# A minibinder against the copper chaperone PCu(A)C

The target was PCu(A)C from Magnetospirillum, a member of a family of bacterial copper chaperones. Its sequence, possibly one domain of the protein, was: MNAFKGTVLALAALLACGPALAGDAKVGDIEIKNAWARATPPKAPAGGAYLTIVNNGAAADNLVGAKADISKSAELHTHMAQGDTMRMIALSSVEIPAGRTIEFAPGGLHVMLIGLKAPLKEGATLPLELEFTQAGKVTVVAEIKPIGSMGPGSMGMGGMPMQHDPAMHESHMKDPDHRKMHETMHPPGK

The site was a face of β-strands bearing the target's Arg38, Glu75, His79, Met88, Met112 and Ile114, bordered by loops around Pro41, Pro106 and Met150.

The starting binder, 64 residues long, met it mainly with three strands and a helix: SRRIKEVSAQRMDIEGETFYDVLVTLEDDGIERKFDLFFTFGDARTDEDAEAAAREFLEELFAQ

Folding the sequences together gives this model.
């Protein structure tokens, strides 16, 4: 870096201060990879975050909670086929079997950020605290990507079991009284 | 090219927040992909209104 060029020094200092980057995280035998969120327009009340969870251990673990300071709360959700429609369902936990990889991706499993205090800005970072029953708590820093992003996992549809198999529902559904399912989501306009 | 095949919207009321879960099916050179949004859409009063508003938004977004 050239000391004779003050602008160059300022740029170098900014580059040297960049460790709050989006990145992978580990806790116990759990590894979190490729965390990202979709940018939101102003005043969006909710947002979604996605990630990959690898269990390198010999025992199953369960993701049981999420938090992000930018929202009032965070919930674990998935989309499941029900008849000819897809319905979003809240989950109390997501099992991560021993030696397995579970993907959170658009149209499948996701972390729902509810009551956003500020919009998710493209290019910013999103610290996301996850809680695992066995491994404990870990914070992963998600990248906030453009609103039209499909995410890094473009090879698959998120790995969600989509084939009308209720037995693939690997979570405890939250109390329906907490959130109403709109039965007319079966679209009359479709 | 990228083409919107299907847009569905489900109204959600969670923790005092009201928004639409908008699930989009895209076709990109014969490959089907899912895309989701968690938005409000002005004064939409039905899922059908929200679906129409979401389609318009997405058509503009993907025209960029």
């Amino acid at each position: 870096m050239n000391a004779f060029k003050g602008t160059v020094l300022a740029l170098a200092a900014l580059l040297a201060c960049g460790p709050a980057l989006a990145g992978d995280a580990k806790v116990g035998d759990i590894e979190i990879k490729n965390a990202w969120a979709r940018a939101t327009p102003p005043k969006a009340p909710a947002g979604g975050a996605y990630l990959t969870i690898v269990n390198n251990g010999a025992a199953a673990d369960n993701l049981v909670g999420a938090k992000a300071d930018i929202s009032k709360s965070a919930e674990l959700h998935t989309h499941m086929a029900q008849g000819d429609t897809m319905r979003m369902i809240a989950l109390s936990s997501v099992e991560i079997p021993a030696g397995r990889t579970i993907e959170f991706a658009p149209g499948g499993l996701h972390v729902m950020l509810i009551g956003l205090k500020a919009p998710l800005k493209e290019g910013a970072t999103l610290p996301l605290e996850l809680e695992f029953t066995q491994a404990g708590k870990v914070t992963v820093v998600a990248e906030i990507k453009p609103i039209g992003s499909m995410g890094p996992g473009s090879m698959g549809m998120g790995g969600m079991p989509m084939q009308h198999d209720p037995a693939m529902h690997e979570s405890h559904m939250k109390d329906p009284d907490h959130r109403k399912m709109h039965e007319t989501m079966h679209p009359p306009g479709k | 090219s990228r083409r919107i095949k299907e847009v569905s919207a489900q109204r959600m009321d969670i923790e005092g927040e009201t928004f639409y879960d908008v699930l989009v099916t895209l076709e990109d050179d014969g490959i089907e992909r899912k895309f989701d949004l968690f938005f409000t859409f002005g004064d939409a009063r039905t899922d059908e209104d929200a679906e129409a508003a979401a389609r318009e938004f997405l058509e503009e977004l993907f025209a960029q």

Every structure and binding effect described here is a computed prediction, however plausible, and none was measured.

## The Ile114 flank and the bordering loops

The first variant, with S8Q, I14P and L61V, underperformed the starting design by a wide margin in silico. Gln8 gained a hydrogen bond to the backbone of the target's Met86, and Pro14 and Val61 still met its Ile114 and Ile147, but the pose shifted. Proline lacks a backbone NH and may have disturbed the binder's first strand.

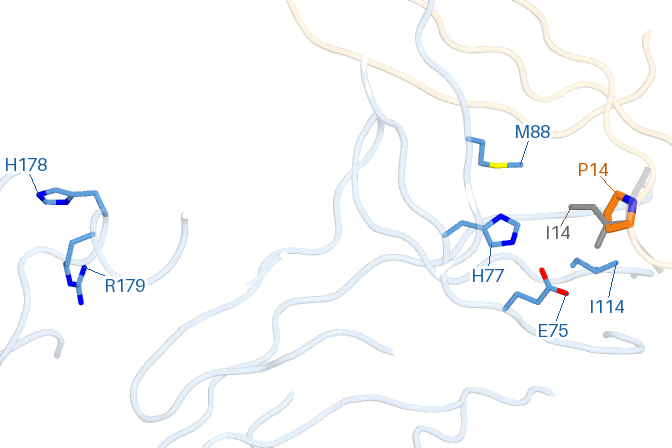
Replacement I14P near the target's Glu75, Met88 and Ile114, with the old side chain gray, the new one orange and target residues blue. The close-ups each come from a single predicted structure, whose polar contacts are dashed; some don't hold up in repeat predictions, and the text doesn't count them.

With E15K, K34F and F39Y, the design outperformed the start in silico and became the current lead. The binder's Glu15 had faced a like charge in the target's Glu75, whereas Lys15 formed a salt bridge with it. Phe34 stayed against the target's Gly107, and Tyr39 traded contact with its Ile147 for Ala44 and a hydrogen bond to the Pro42 backbone. Relieving the repulsion plausibly helped, though no replacement was tested alone.

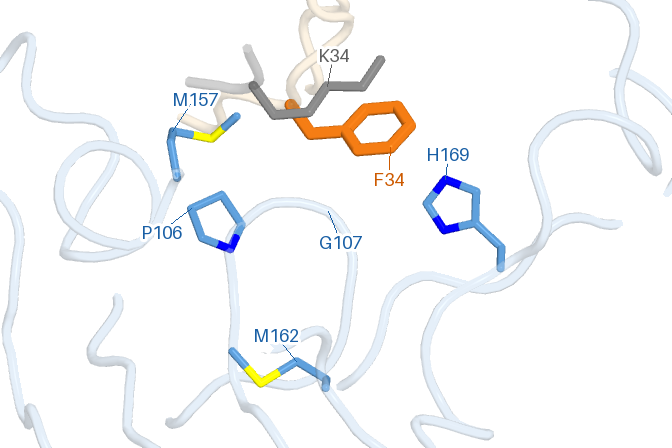
Replacement K34F beside the target's Pro106 and Gly107.

R33S, Y39W and F57Y together performed on a par with the current lead in silico and were not kept. Ser33 only grazed the target's Met150, where arginine had rested. Trp39 lost the hydrogen bond but reached the target's Ile147, and Tyr57 added contact with its Pro176. Gains and losses may have cancelled.

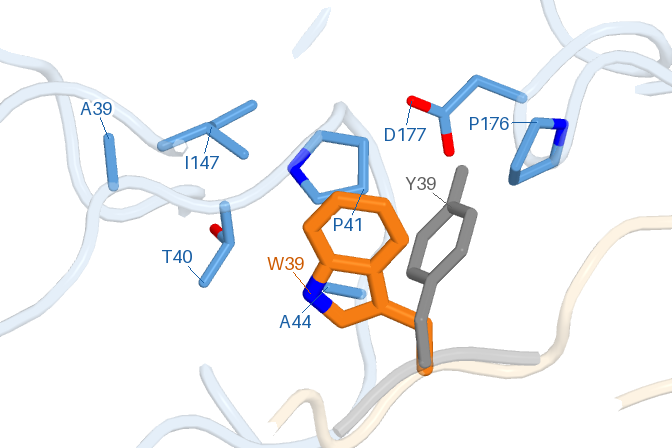
Replacement Y39W near the target's Pro41, Ala44 and Ile147, with the old binder overlaid on the new pose.

A variant carrying M12I, F35W and Y39V was expected to be a weaker binder than the current lead. Ile12 still met the target's Met88, while Trp35 hydrogen-bonded to its Ile147 backbone but left Gly148. Val39 retained only the target's Pro41, suggesting that a short side chain covered this loop poorly.

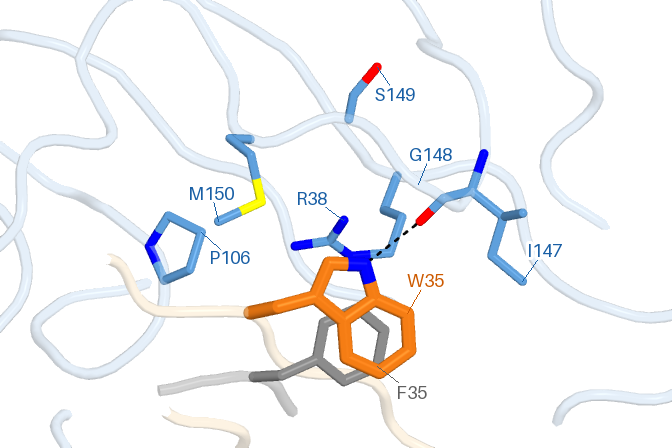
Replacement F35W among the target's Arg38, Ile147, Gly148 and Met150.

## The central strands and their surroundings

Combining D21N, R33S and R55S gave a variant that underperformed heavily in silico. Asn21 kept the hydrogen bond to the target's His79 but no longer lay against that residue. Ser33 again loosened contact with the target's Met150, and binder position 55 made no lasting contact. Since R33S had appeared in a neutral variant, suspicion fell more on the other two.

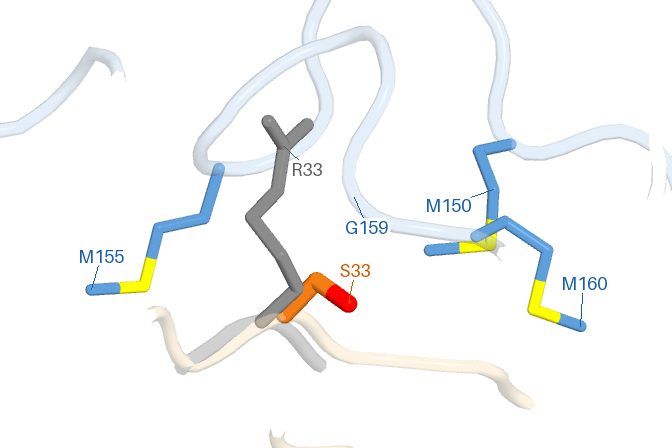
Replacement R33S near the target's Met150 and Met155, with the old binder overlaid on the new pose.

The variant with E6Q, E17D and F38I was expected to be a much weaker binder. Gln6 gained a hydrogen bond to the target's Asp84 backbone, but the shorter Asp17 lost the salt bridge to its Lys72. The binder's Phe38 had covered the target's Ala46, Gly47, Gly48, His110 and Met112; isoleucine reached only Ala46 and Met112. Glycines leave backbone exposed, which a flat ring probably covers better than a branched chain.

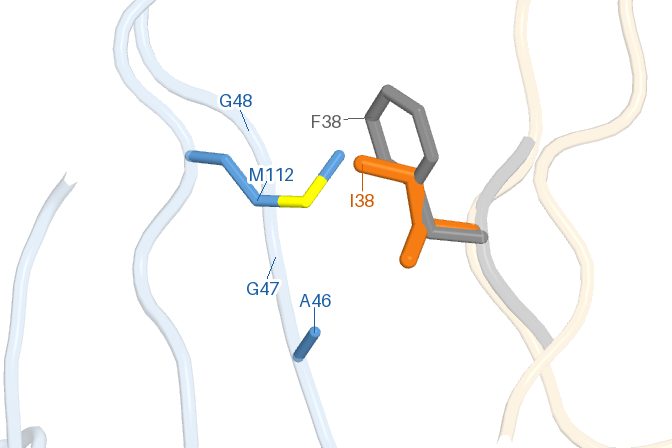
Replacement F38I by the target's Ala46, Gly47, Gly48 and Met112, with the old binder overlaid on the new pose.

D21E, Y39F and E48S also underperformed sharply in silico. Glu21 kept the charge and the hydrogen bond to the target's His79, but lost the packing against it. Phe39 gave up the target's Pro42 and Ala44, and Ser48 stayed out of contact. In the shifted pose, the binder's Asp36 also lost its hydrogen bond to the target's Tyr50, so seemingly conservative changes reached beyond their own positions.

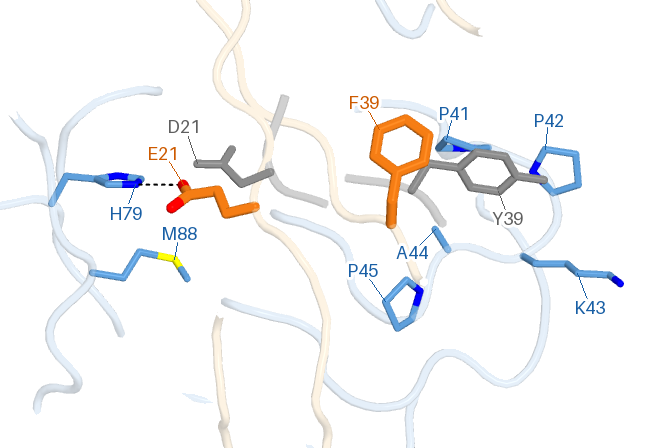
Replacements Y39F and D21E near the target's Pro41, Pro42, His79 and Met88.

Next came M12W, D21W and D47E, expected to yield a weaker binder than the current lead. Trp12 added the target's His77, and Trp21 kept the bond to its His79 while spreading onto Met86 and Arg87. Glu47 had no stable partner. The broader contact brought no benefit, for reasons the contacts did not reveal.

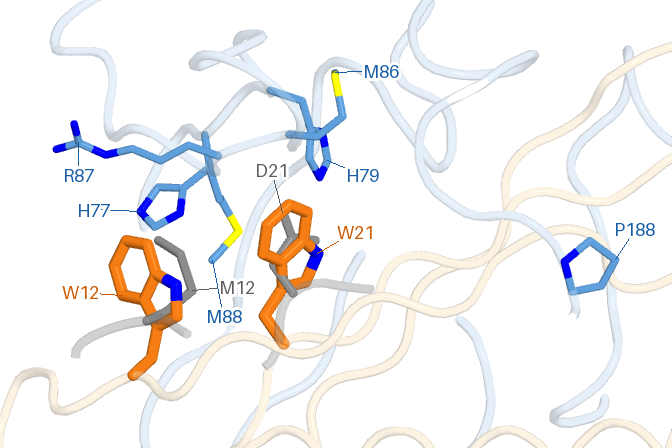
Replacements D21W and M12W by the target's His77, His79, Met86 and Met88.

E6P, E32R and L61K underperformed by a long way in silico. Binder positions 6 and 32 had no lasting target contact before or after, while Lys61 kept the target's Ile147 but lost Gly148. A proline within a strand, or a charge beside a hydrophobic residue, could have been responsible.

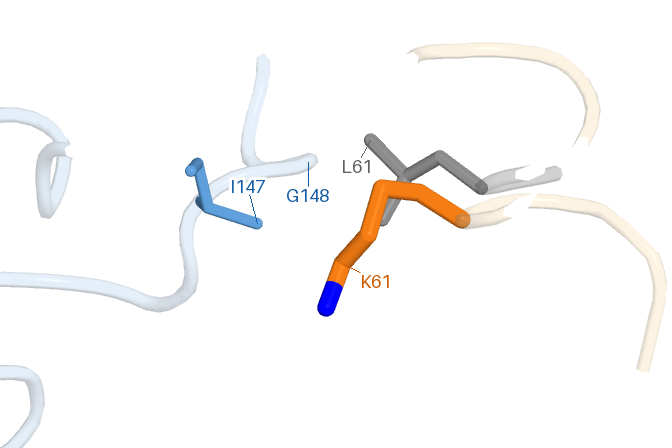
Replacement L61K beside the target's Ile147 and Gly148.

A much weaker binder was expected from M12L, R33L and E51W. Leu12 still met the target's Met88, Leu33 only brushed its Met150, and Trp51 found no partner. The pose moved, parting the binder's Leu61 from the target's Ile147, but these modest changes did not clearly explain so large a drop.

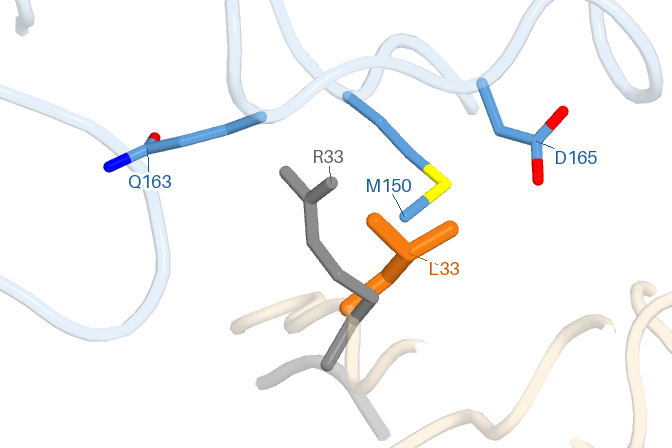
Replacement R33L near the target's Met150, with the old binder overlaid on the new pose.

The combination of E6S, Q10E and D36G substantially underperformed in silico. Binder positions 6 and 10 had little contact either way. Gly36 preserved the backbone hydrogen bond to the target's Arg38 but lost aspartate's salt bridge to it, the hydrogen bond to Tyr50 and the contact with Pro106. Removing that network was the likeliest cause, and glycine also tends to destabilize strands.

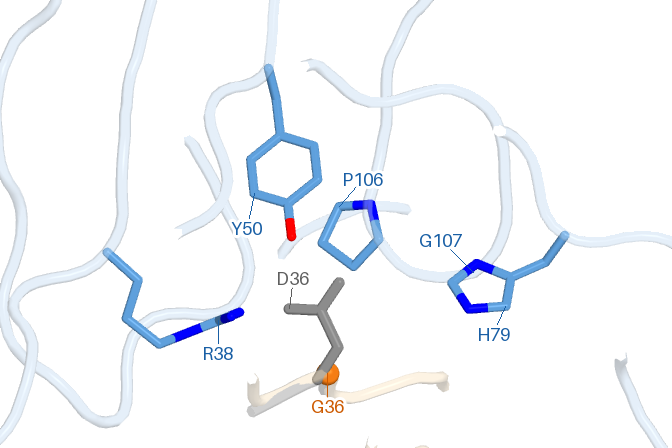
Replacement D36G among the target's Arg38, Tyr50 and Pro106.

## The Met150 loop and the Ile114 flank

L26V, E32T and F35I produced a variant that outperformed the current lead in silico and took its place. Val26 stayed on the target's Met150, and Thr32 brushed its Ser154. Ile35 kept the target's Arg38, Gly148 and Met150 while releasing Ile147. Elsewhere, the binder's Phe34 and Asp36 gained the target's Pro106 and His79, respectively. All three new residues are β-branched and favor strands, so they may have steadied the binder's sheet.

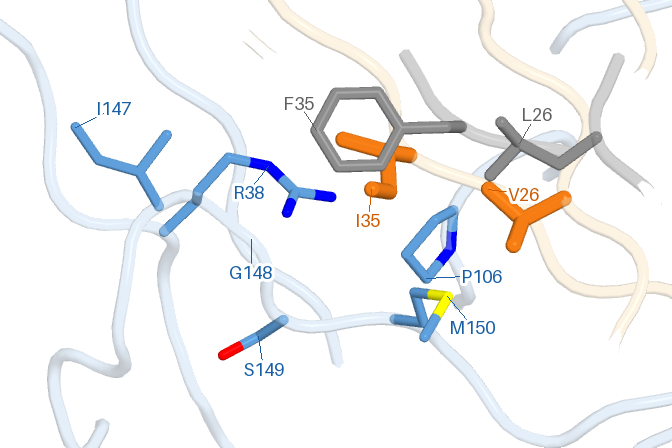
Replacements F35I and L26V near the target's Arg38, Gly148 and Met150.

Built on this new lead, R2W, I31Y and L37K underperformed severely in silico. The binder's Arg2 and Ile31 had rested on the target's Met150 and Met155, with Leu37 mostly out of contact. The variant could not be placed reliably, so its contacts were unknown. Lysine at position 37 might have disrupted the binder's own core.

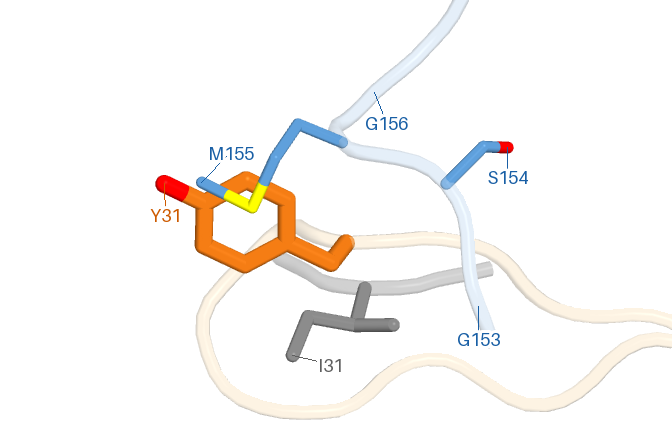
Replacement I31Y near the target's Ser154 and Met155, with the variant overlaid on the earlier design's pose.

With I14P, D28R and R33H, the design was expected to be a far weaker binder. Pro14 nearly lost the target's Ile114, and the nearby binder residue Glu17 left its Pro45 and Gly115. Arg28 only skimmed the target's Met150, while His33 stayed on it but lacked arginine's hydrogen bond to the Gly151 backbone. Both flanks had apparently loosened.

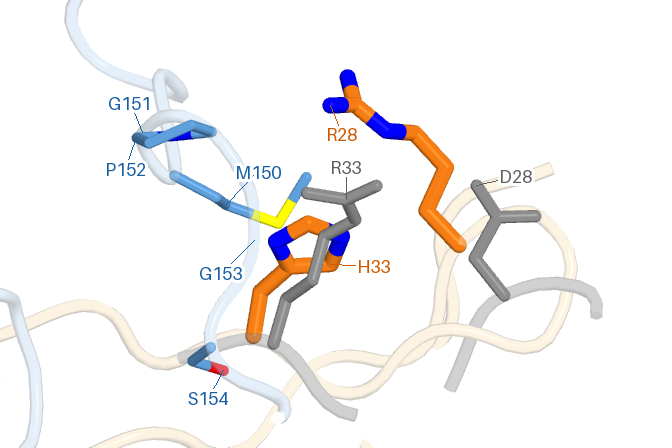
Replacements R33H and D28R by the target's Met150 and Gly151.

I14P, D21S and L61V likewise underperformed greatly in silico. Pro14 still met the target's Ile114 and Val61 made only glancing contact, but Ser21 lost its hold on the target's His79. The binder's Asp36 hydrogen-bonded to that histidine instead and lost its salt bridge with the target's Arg38, hinting that the two aspartates worked as a pair.

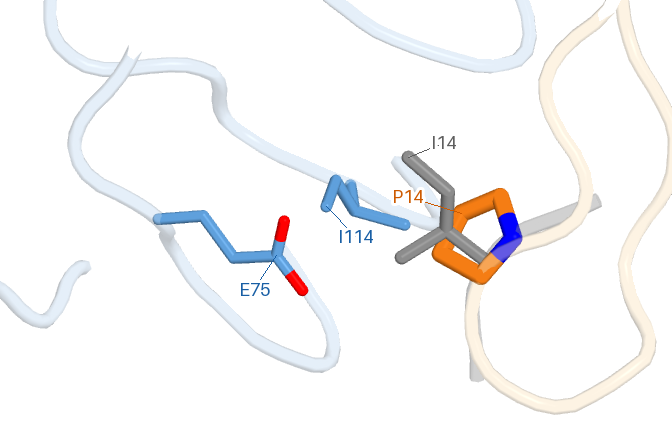
Replacement I14P near the target's Glu75 and Ile114, with the old binder overlaid on the new pose.

## The whole interface

The best design carried E15K, K34F and F39Y together with L26V, E32T and F35I. It far outperformed the start in silico, with a confidently predicted interface: SRRIKEVSAQRMDIKGETFYDVLVTVEDDGITRFIDLFYTFGDARTDEDAEAAAREFLEELFAQ

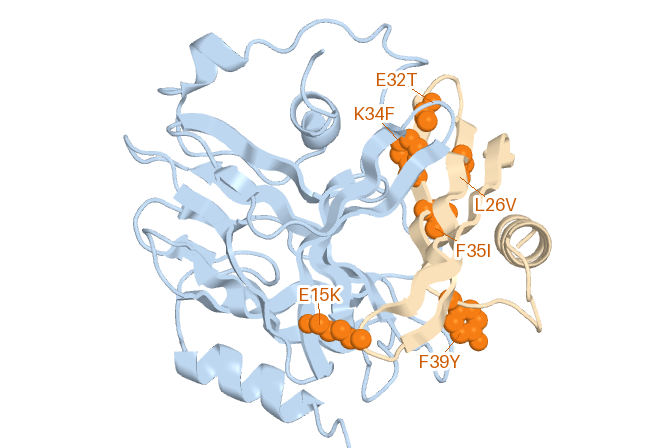
The final complex, with the target pale blue, the binder pale orange and side chains differing from the start as orange spheres.

Because replacements always came in threes, the preferences at single positions remained inferences. At the center, the predictions favored binder Asp36 for the target's Arg38 and Tyr50, Asp21 for its His79, and a flat Phe38 over its Ala46 to Gly48. On one flank they favored complementary charges, with binder Lys15 facing the target's Glu75 and the long Glu17 reaching its Lys72.

Around these, the favored side chains were largely hydrophobic or aromatic: binder Met12 on the target's Met88, Ile14 on its Ile114, Phe19 on its Met112, Phe34 on its Pro106 and a large ring such as Tyr39 on its Pro41. Beside the target's Met150, the predictions favored the binder's compact, β-branched Val26 and Ile35. They argued against proline or glycine at the strand positions tried, a negative charge facing the target's Glu75, shortening the central side chains, and adding bulk merely to enlarge the interface.